The surface covered by the binder was a patch of helices and loops, with aromatic and aliphatic side chains set among charged ones. It belonged to dTDP-4-dehydrorhamnose 3,5-epimerase from Alteromonadales, or possibly to one domain of that protein. All structures and outcomes described here came from computation, and none was measured.

The target sequence: MSNPIAAEGLHLLQELEAAMRSRGLWSQTPPGAEALSSQAPFACDTLTFEQWLQFIFVPKLTALIEANEPLPGAMKILPMAQQSWRDTPDTQRVERVLARFDALYEEA

The starting binder, a nanobody numbered sequentially along its chain: QVQLQESGGGLVQPGGSLRLSCAASGDIGRLSIMGWYRQSPGKQRELVATIMEIFGIYHVYSVKGRFTISRENAKNAWYLQMNSLKPEDTGVYYCHAETSSGTESWGQGTQVTVSS

At the start, the binder's CDR2 loop made most of the contacts. Its Phe55 lay against the target's Trp52, Phe57, Lys60 and Met75, and its Tyr58 against the target's Phe49, Trp52 and Met80. In CDR3, Glu98 formed a salt bridge with target Lys76. Each variant was made from the incumbent, the best design up to that point, and compared with it.

The first variant, F55D with Y58I and E104D, was predicted to destabilize the complex severely, and no reliable pose emerged. Both CDR2 rings had left a largely nonpolar surface, one replaced by a carboxylate that would be costly to bury. Binder Glu104 had made no steady contact, so the rings were the likelier cause.

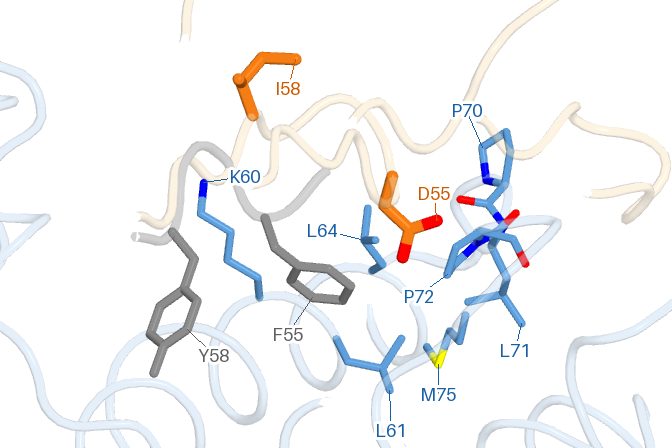
F55D and Y58I laid onto the earlier design's pose near target Lys60, Leu61 and Met75, with old side chains gray, new ones orange and target residues blue. These views use one predicted model apiece and draw its polar contacts as dashes; the discussion ignores those that don't recur across predictions.

Together, I54Q, I57P and E98V were predicted to boost binding, and this variant became the incumbent. In CDR2, Gln54 kept isoleucine's contacts with target Leu64 and Pro72, while Pro57 only grazed the target. Binder Val98 gave up the salt bridge but still rested against target Lys76, as binder Ile33 now did. The binder's Phe55 also reached the target's Leu61 and Pro72, and this fuller seating may have outweighed the lost charge pair.

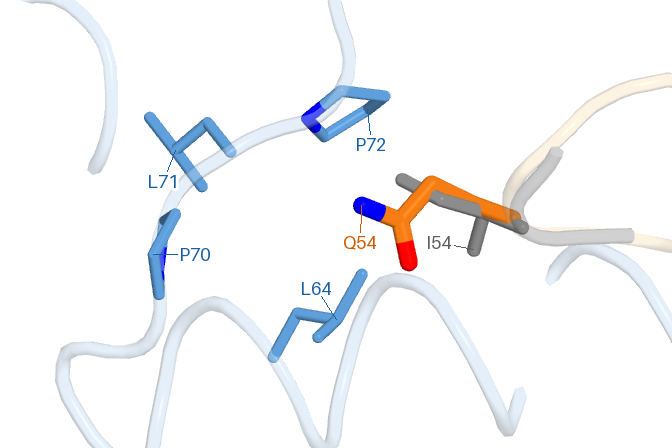
I54Q beside target Leu64, Pro70 and Pro72.

F55T with S100N was expected to hurt badly and gave no dependable pose. Binder Ser100 had only brushed the target's Gly73 and Ala74, whereas Phe55 had been extensively packed. A small, polar threonine probably could not fill the ring's place.

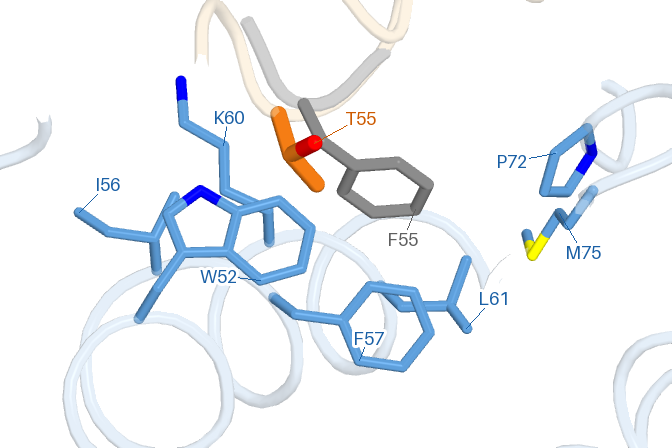
F55T among target Trp52, Phe57, Lys60 and Met75.

A steep fall in binding was predicted for F55P, Y58K and H59A, which also could not be placed with confidence. The binder stood to lose both ring contacts, a hydrogen bond from Tyr58 to target Ser84, and the contact of His59 with target Asp45. Proline constrains the backbone and lysine brings charge to a greasy site, so either could have contributed.

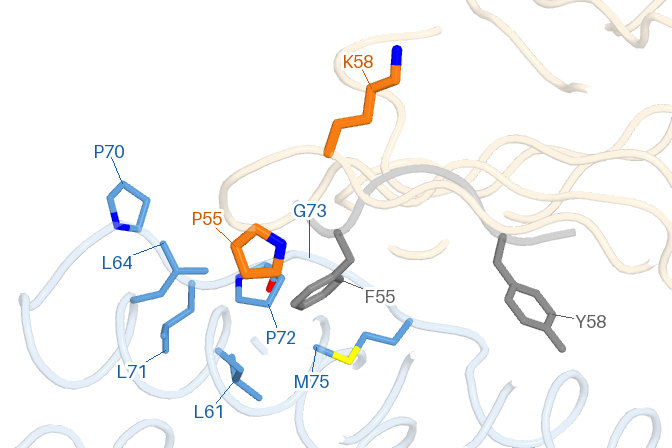
F55P and Y58K laid onto the earlier design's pose, near target Leu61, Leu64, Pro72 and Met75.

The CDR3 changes S100R and S101R were predicted to stabilize the complex and were carried forward. Where serine had hardly touched, binder Arg100 hydrogen-bonded to the backbone of target Leu71, lay against Gly73 and paired its own backbone with that of Ala74. Arginine's length and hydrogen-bond donors suit an exposed loop backbone. Binder Arg101 merely grazed target Glu106, while binder Glu104 came to rest on target Lys76.

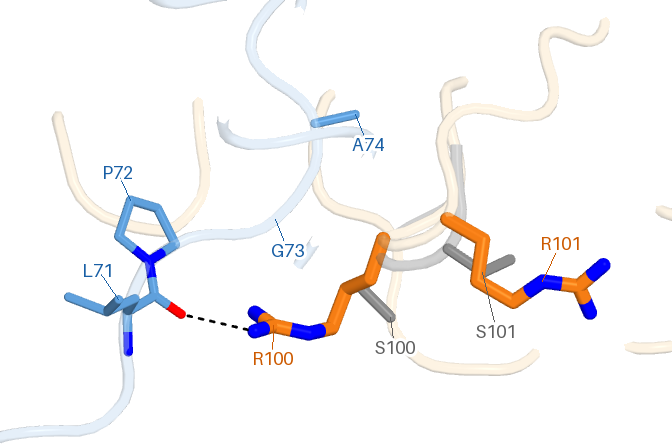
S100R and S101R by the target loop from Leu71 to Ala74.

Combining F55L, Y58K and R100F was expected to hurt greatly. With no credible pose, the damage could not be traced, but the variant had removed both CDR2 rings and the arginine side chain that reached target Leu71. It was also the second setback involving lysine at binder position 58.

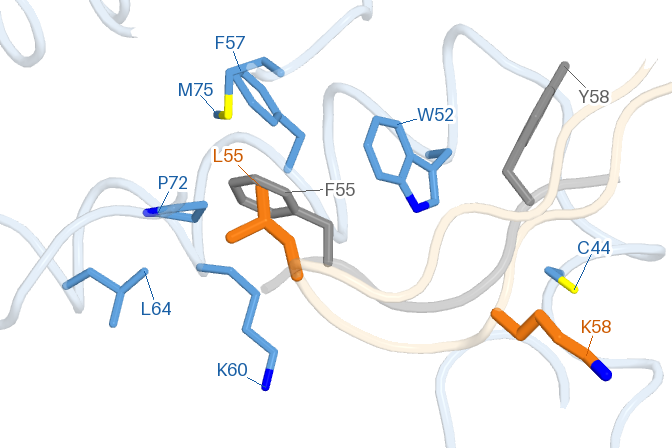
F55L and Y58K with target Trp52, Phe57, Lys60 and Met75.

S32H, Q54F and F55M were predicted to diminish binding sharply. In CDR1, His32 kept serine's hydrogen bond to the backbone of target Ala74 and added contacts with Pro72 and Gly73. However, binder Phe54 lost target Leu64, and binder Met55 lost target Leu61, Pro72 and Met75. A new salt bridge from framework Glu46 to target Arg86 apparently did not make up for the thinner CDR2 packing.

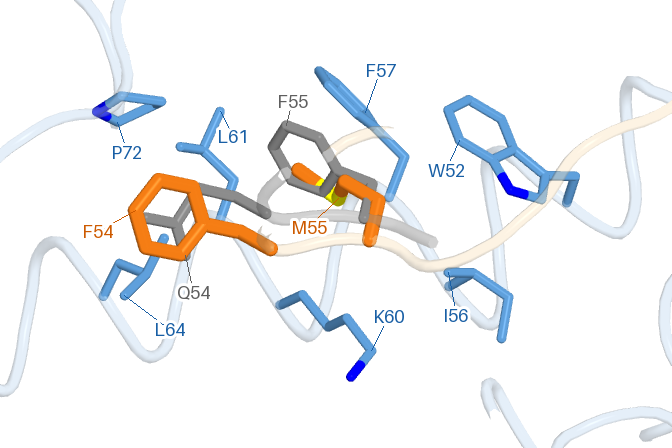
F55M and Q54F near target Trp52, Phe57, Leu64 and Pro72.

The variant bearing F55M, R100I and E104Q was predicted to destabilize the complex heavily, leaving its pose uncertain. It replaced the binder's well-seated phenylalanine, removed the donors facing target Leu71 and neutralized the acid beside target Lys76. These effects could not be separated.

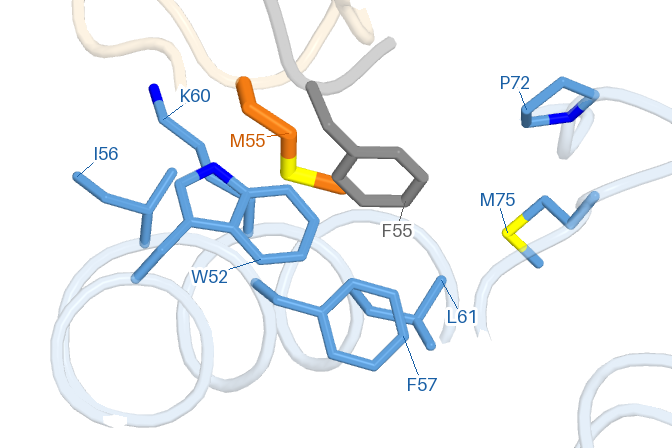
F55M amid target Trp52, Phe57, Leu61 and Met75.

For V98H with R100M, predicted binding was greatly diminished although CDR2 was unchanged. Binder His98 still met target Lys76, but binder Glu104 no longer did. The binder's Met100 lost the hydrogen bonds to target Leu71 and Ala74 and only skimmed the surface, suggesting that CDR3 had loosened its hold.

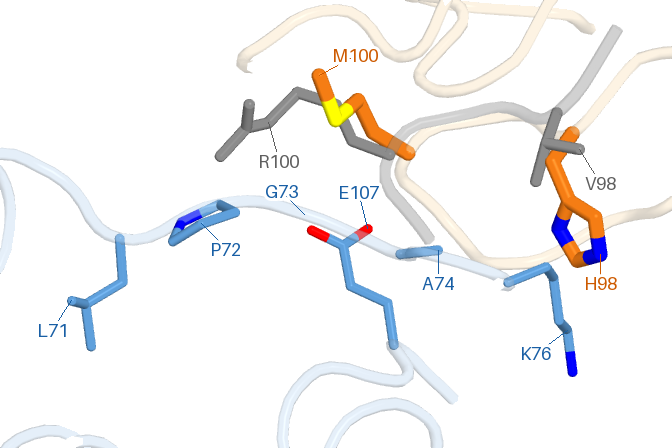
R100M and V98H near target Leu71, Ala74 and Lys76.

T50A with F55L was expected neither to help nor to hurt, and the incumbent stayed. Binder Thr50 had scarcely touched target Met80, so alanine had little to lose. Binder Leu55, however, retained only target Phe57 among the ring's partners. The contacts did not explain this tolerance, but it showed that phenylalanine was not indispensable there.

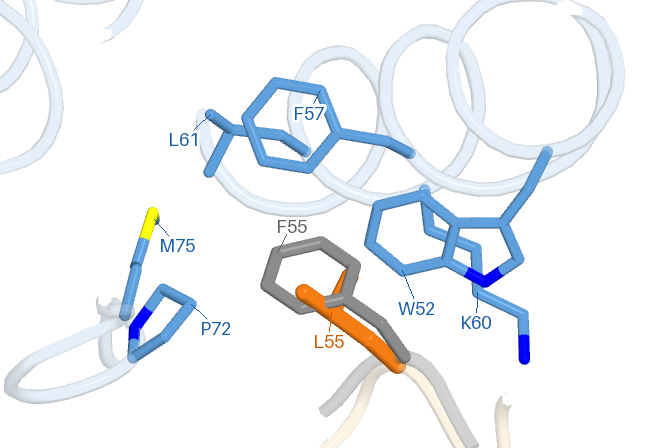
F55L facing target Trp52, Phe57 and Leu61.

The pair M52F and T99E was predicted to boost binding and produced a new incumbent. The binder's Met52 had touched the target's Trp52, Met75 and Ile77; Phe52 met Trp52, Ile77 and Met80, plausibly offering that nonpolar cluster a broader, stiffer face. Binder Glu99 remained peripheral, but Glu104 gained a salt bridge to target Lys76. The hydrogen bond from binder Tyr58 to target Ser84 disappeared, hinting that it mattered little.

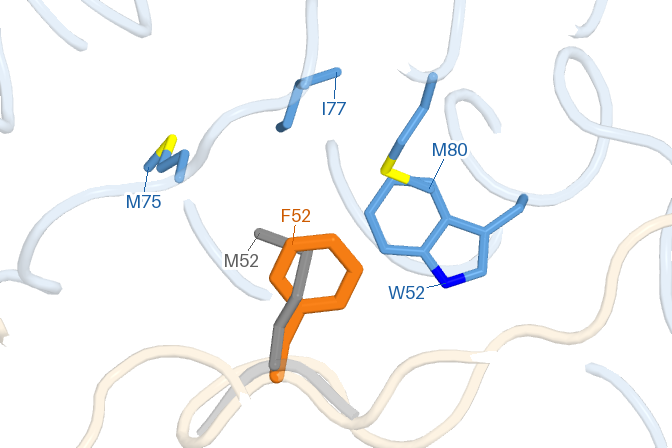
M52F against target Trp52, Met75, Ile77 and Met80.

Y58N and R101K were expected to hurt substantially. Binder Lys101 was as marginal as the arginine had been, but Asn58 abandoned the target's Phe49, Trp52 and Met80 and barely reached Ser38. The pose shifted, and binder Phe55 lost target Trp52 and Leu61. The ring at position 58 had apparently held CDR2 in register.

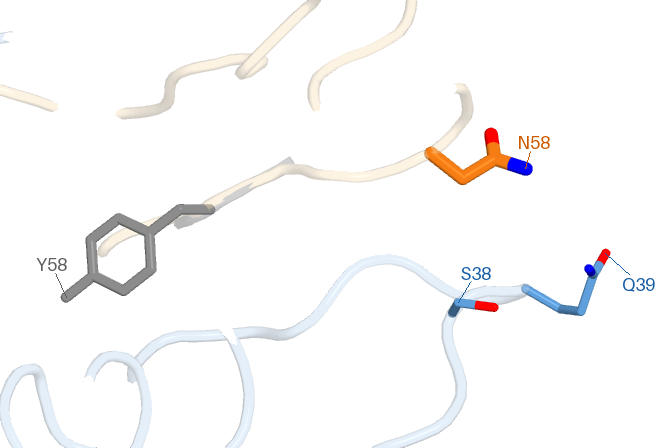
Y58N near target Ser38 and Gln39, with the old binder laid onto the new pose.

With F55Y, Y58W and H59N, the complex was predicted to be far less stable. Binder Trp58 kept tyrosine's partners and Asn59 picked up target Cys44, but Tyr55 lost target Leu61 and Met75. The added hydroxyl or the larger indole may have fitted poorly; keeping both positions aromatic was not enough.

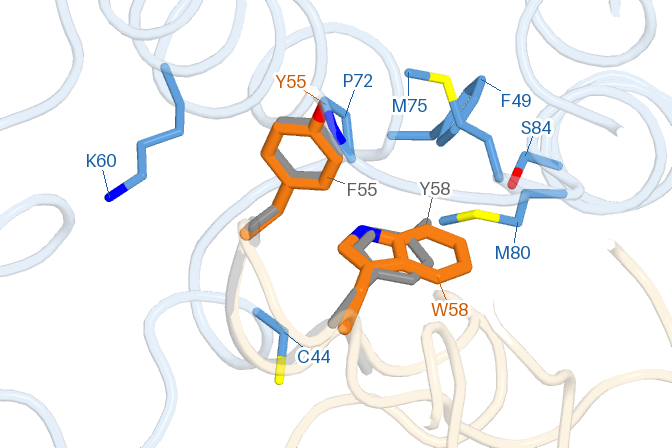
F55Y and Y58W with target Phe49, Lys60, Met75 and Met80.

I33P, F52Y and R100F left predicted binding about level and were not kept. Binder Pro33 lost target Lys76, while binder Tyr52 gave up target Ile77 but hydrogen-bonded to the backbone of Met75. The binder's Phe100 lost the bond to target Leu71, yet lay on Pro72 and Gly73 and preserved the backbone pairing with Ala74. Gains and losses seemed to cancel.

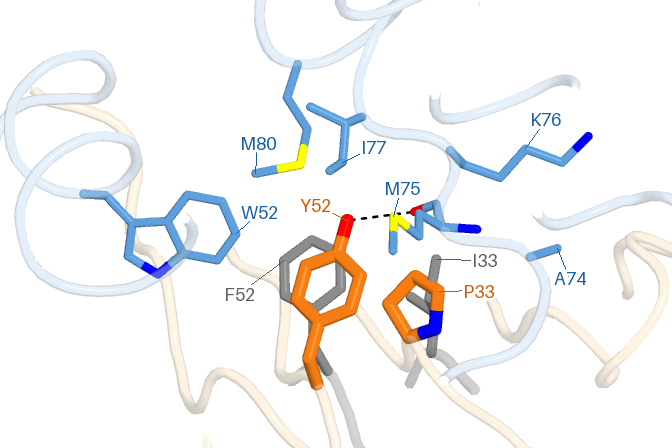
F52Y and I33P near target Trp52, Met75, Lys76 and Met80.

Y58S with R100M was predicted to diminish binding drastically, and no trustworthy pose was found. Serine was probably too small and polar to cover the target's Phe49, Trp52 and Met80, and methionine could not replace arginine's hydrogen bond to target Leu71.

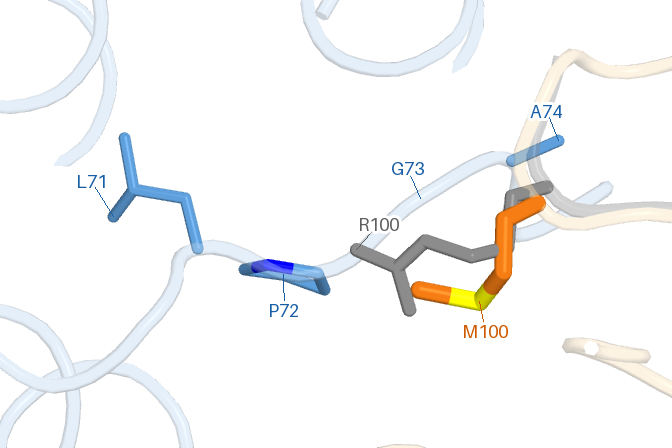
R100M beside target Leu71, Gly73 and Ala74.

A large loss of stability was predicted for I33V, G102T and E104K, again without a settled pose. Valine shortened a binder side chain lying on target Met75 and Lys76, and threonine added bulk to CDR3 near the target. The likeliest culprit, though not isolated, was the charge reversal, which turned the salt-bridge partner of target Lys76 into another lysine.

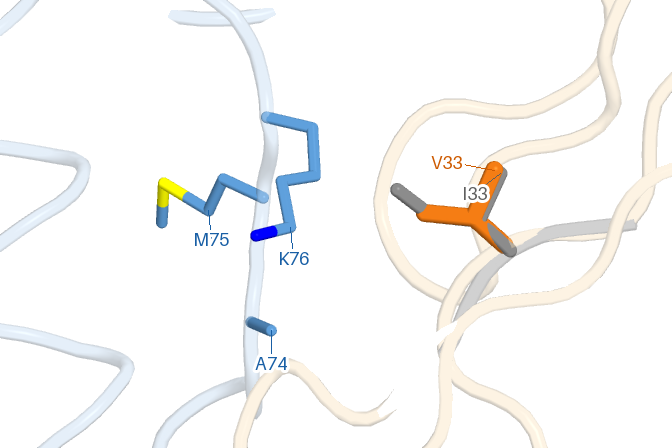
I33V laid onto the earlier design's pose, near target Ala74, Met75 and Lys76.

Y58D and R100K were expected to hurt severely. Binder Asp58 left the nonpolar patch for faint contact with target Gln39 and Pro41, and the pose shifted so that binder Tyr61 took over the target's Phe49, Trp52 and Met80. That substitution underlined the patch's apparent preference for a ring. Binder Lys100 kept only the backbone pairing with target Ala74.

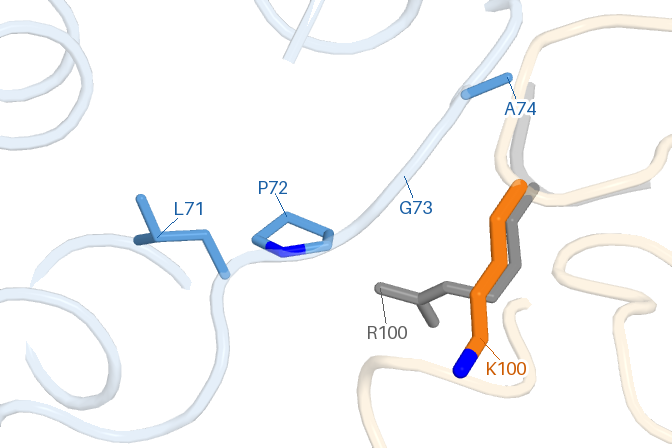
R100K beside target Leu71, Gly73 and Ala74.

The changes I33S, E53K and Y58F were expected to help, and the variant replaced the incumbent. Binder Phe58 covered the target's Phe49, Trp52 and Met80 as tyrosine had, perhaps benefiting from having no hydroxyl to accommodate. Binder Pro57 gained a backbone hydrogen bond to target Trp52. Ser33 gave up isoleucine's contacts and position 53 had no steady partner before or after, so the contacts explained the gain only in part.

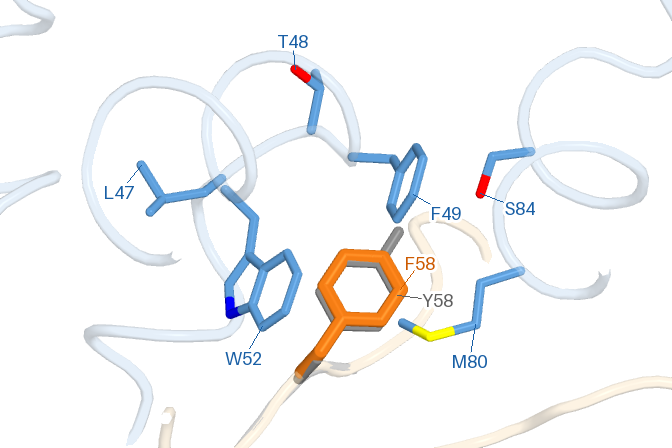
Y58F against target Phe49, Trp52 and Met80.

F52I, Q54Y and P57A were predicted to destabilize the complex and were set aside. Binder Ile52 lost target Ile77, and Tyr54 kept target Leu64 and Pro72 but lacked the hydrogen bond that glutamine by then made to the backbone of Pro70. Binder Ala57 lost both proline's contact with target Cys44 and the backbone bond to Trp52. These small losses probably added up.

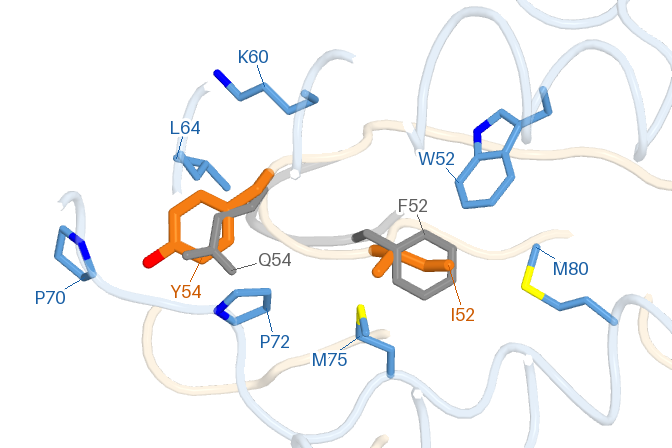
Q54Y and F52I near target Trp52, Leu64, Pro70 and Met80.

The best design overall was therefore the variant that introduced I33S, E53K and Y58F, on top of I54Q, I57P, E98V, S100R, S101R, M52F and T99E. Its interface was modelled with confidence, and it was predicted to bind far better than the starting nanobody.

Its sequence: QVQLQESGGGLVQPGGSLRLSCAASGDIGRLSSMGWYRQSPGKQRELVATIFKQFGPFHVYSVKGRFTISRENAKNAWYLQMNSLKPEDTGVYYCHAVERRGTESWGQGTQVTVSS

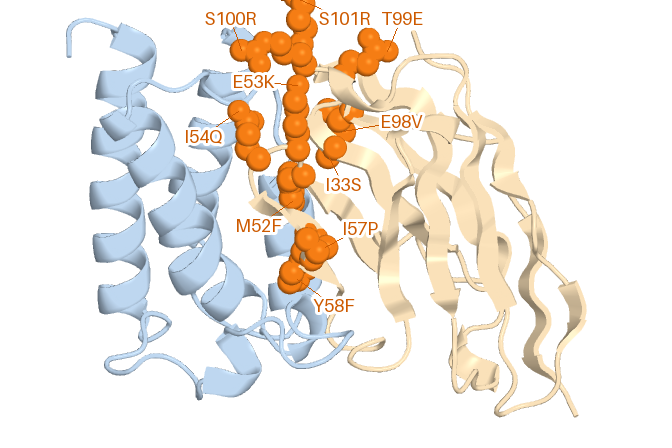
The whole final complex, with the target pale blue, the binder pale orange and side chains that differ from the start shown as orange spheres.

The predictions favored a binder that covered the nonpolar surface around target Trp52 with phenylalanines at CDR2 positions 52, 55 and 58. Position 58, facing target Phe49 and Met80, appeared to need a ring of phenylalanine or tyrosine size. Position 55, by target Phe57 and Leu61, tolerated leucine in one setting, as position 52 did tyrosine. Binder Gln54 and Pro57 supplemented the rings with packing and hydrogen bonds involving the target's backbone.

On the neighboring target loop, the predictions favored a residue at binder position 100 that both lay on Gly73 and paired with the Ala74 backbone, as arginine and phenylalanine did. Beside target Lys76, they favored valine at binder position 98 and glutamate at 104. The changes to avoid, judging from variants that always carried several at once, were small, polar or charged side chains at 55 or 58, enlargement of both those rings together, methionine at 55 or 100, and a positive charge at 104.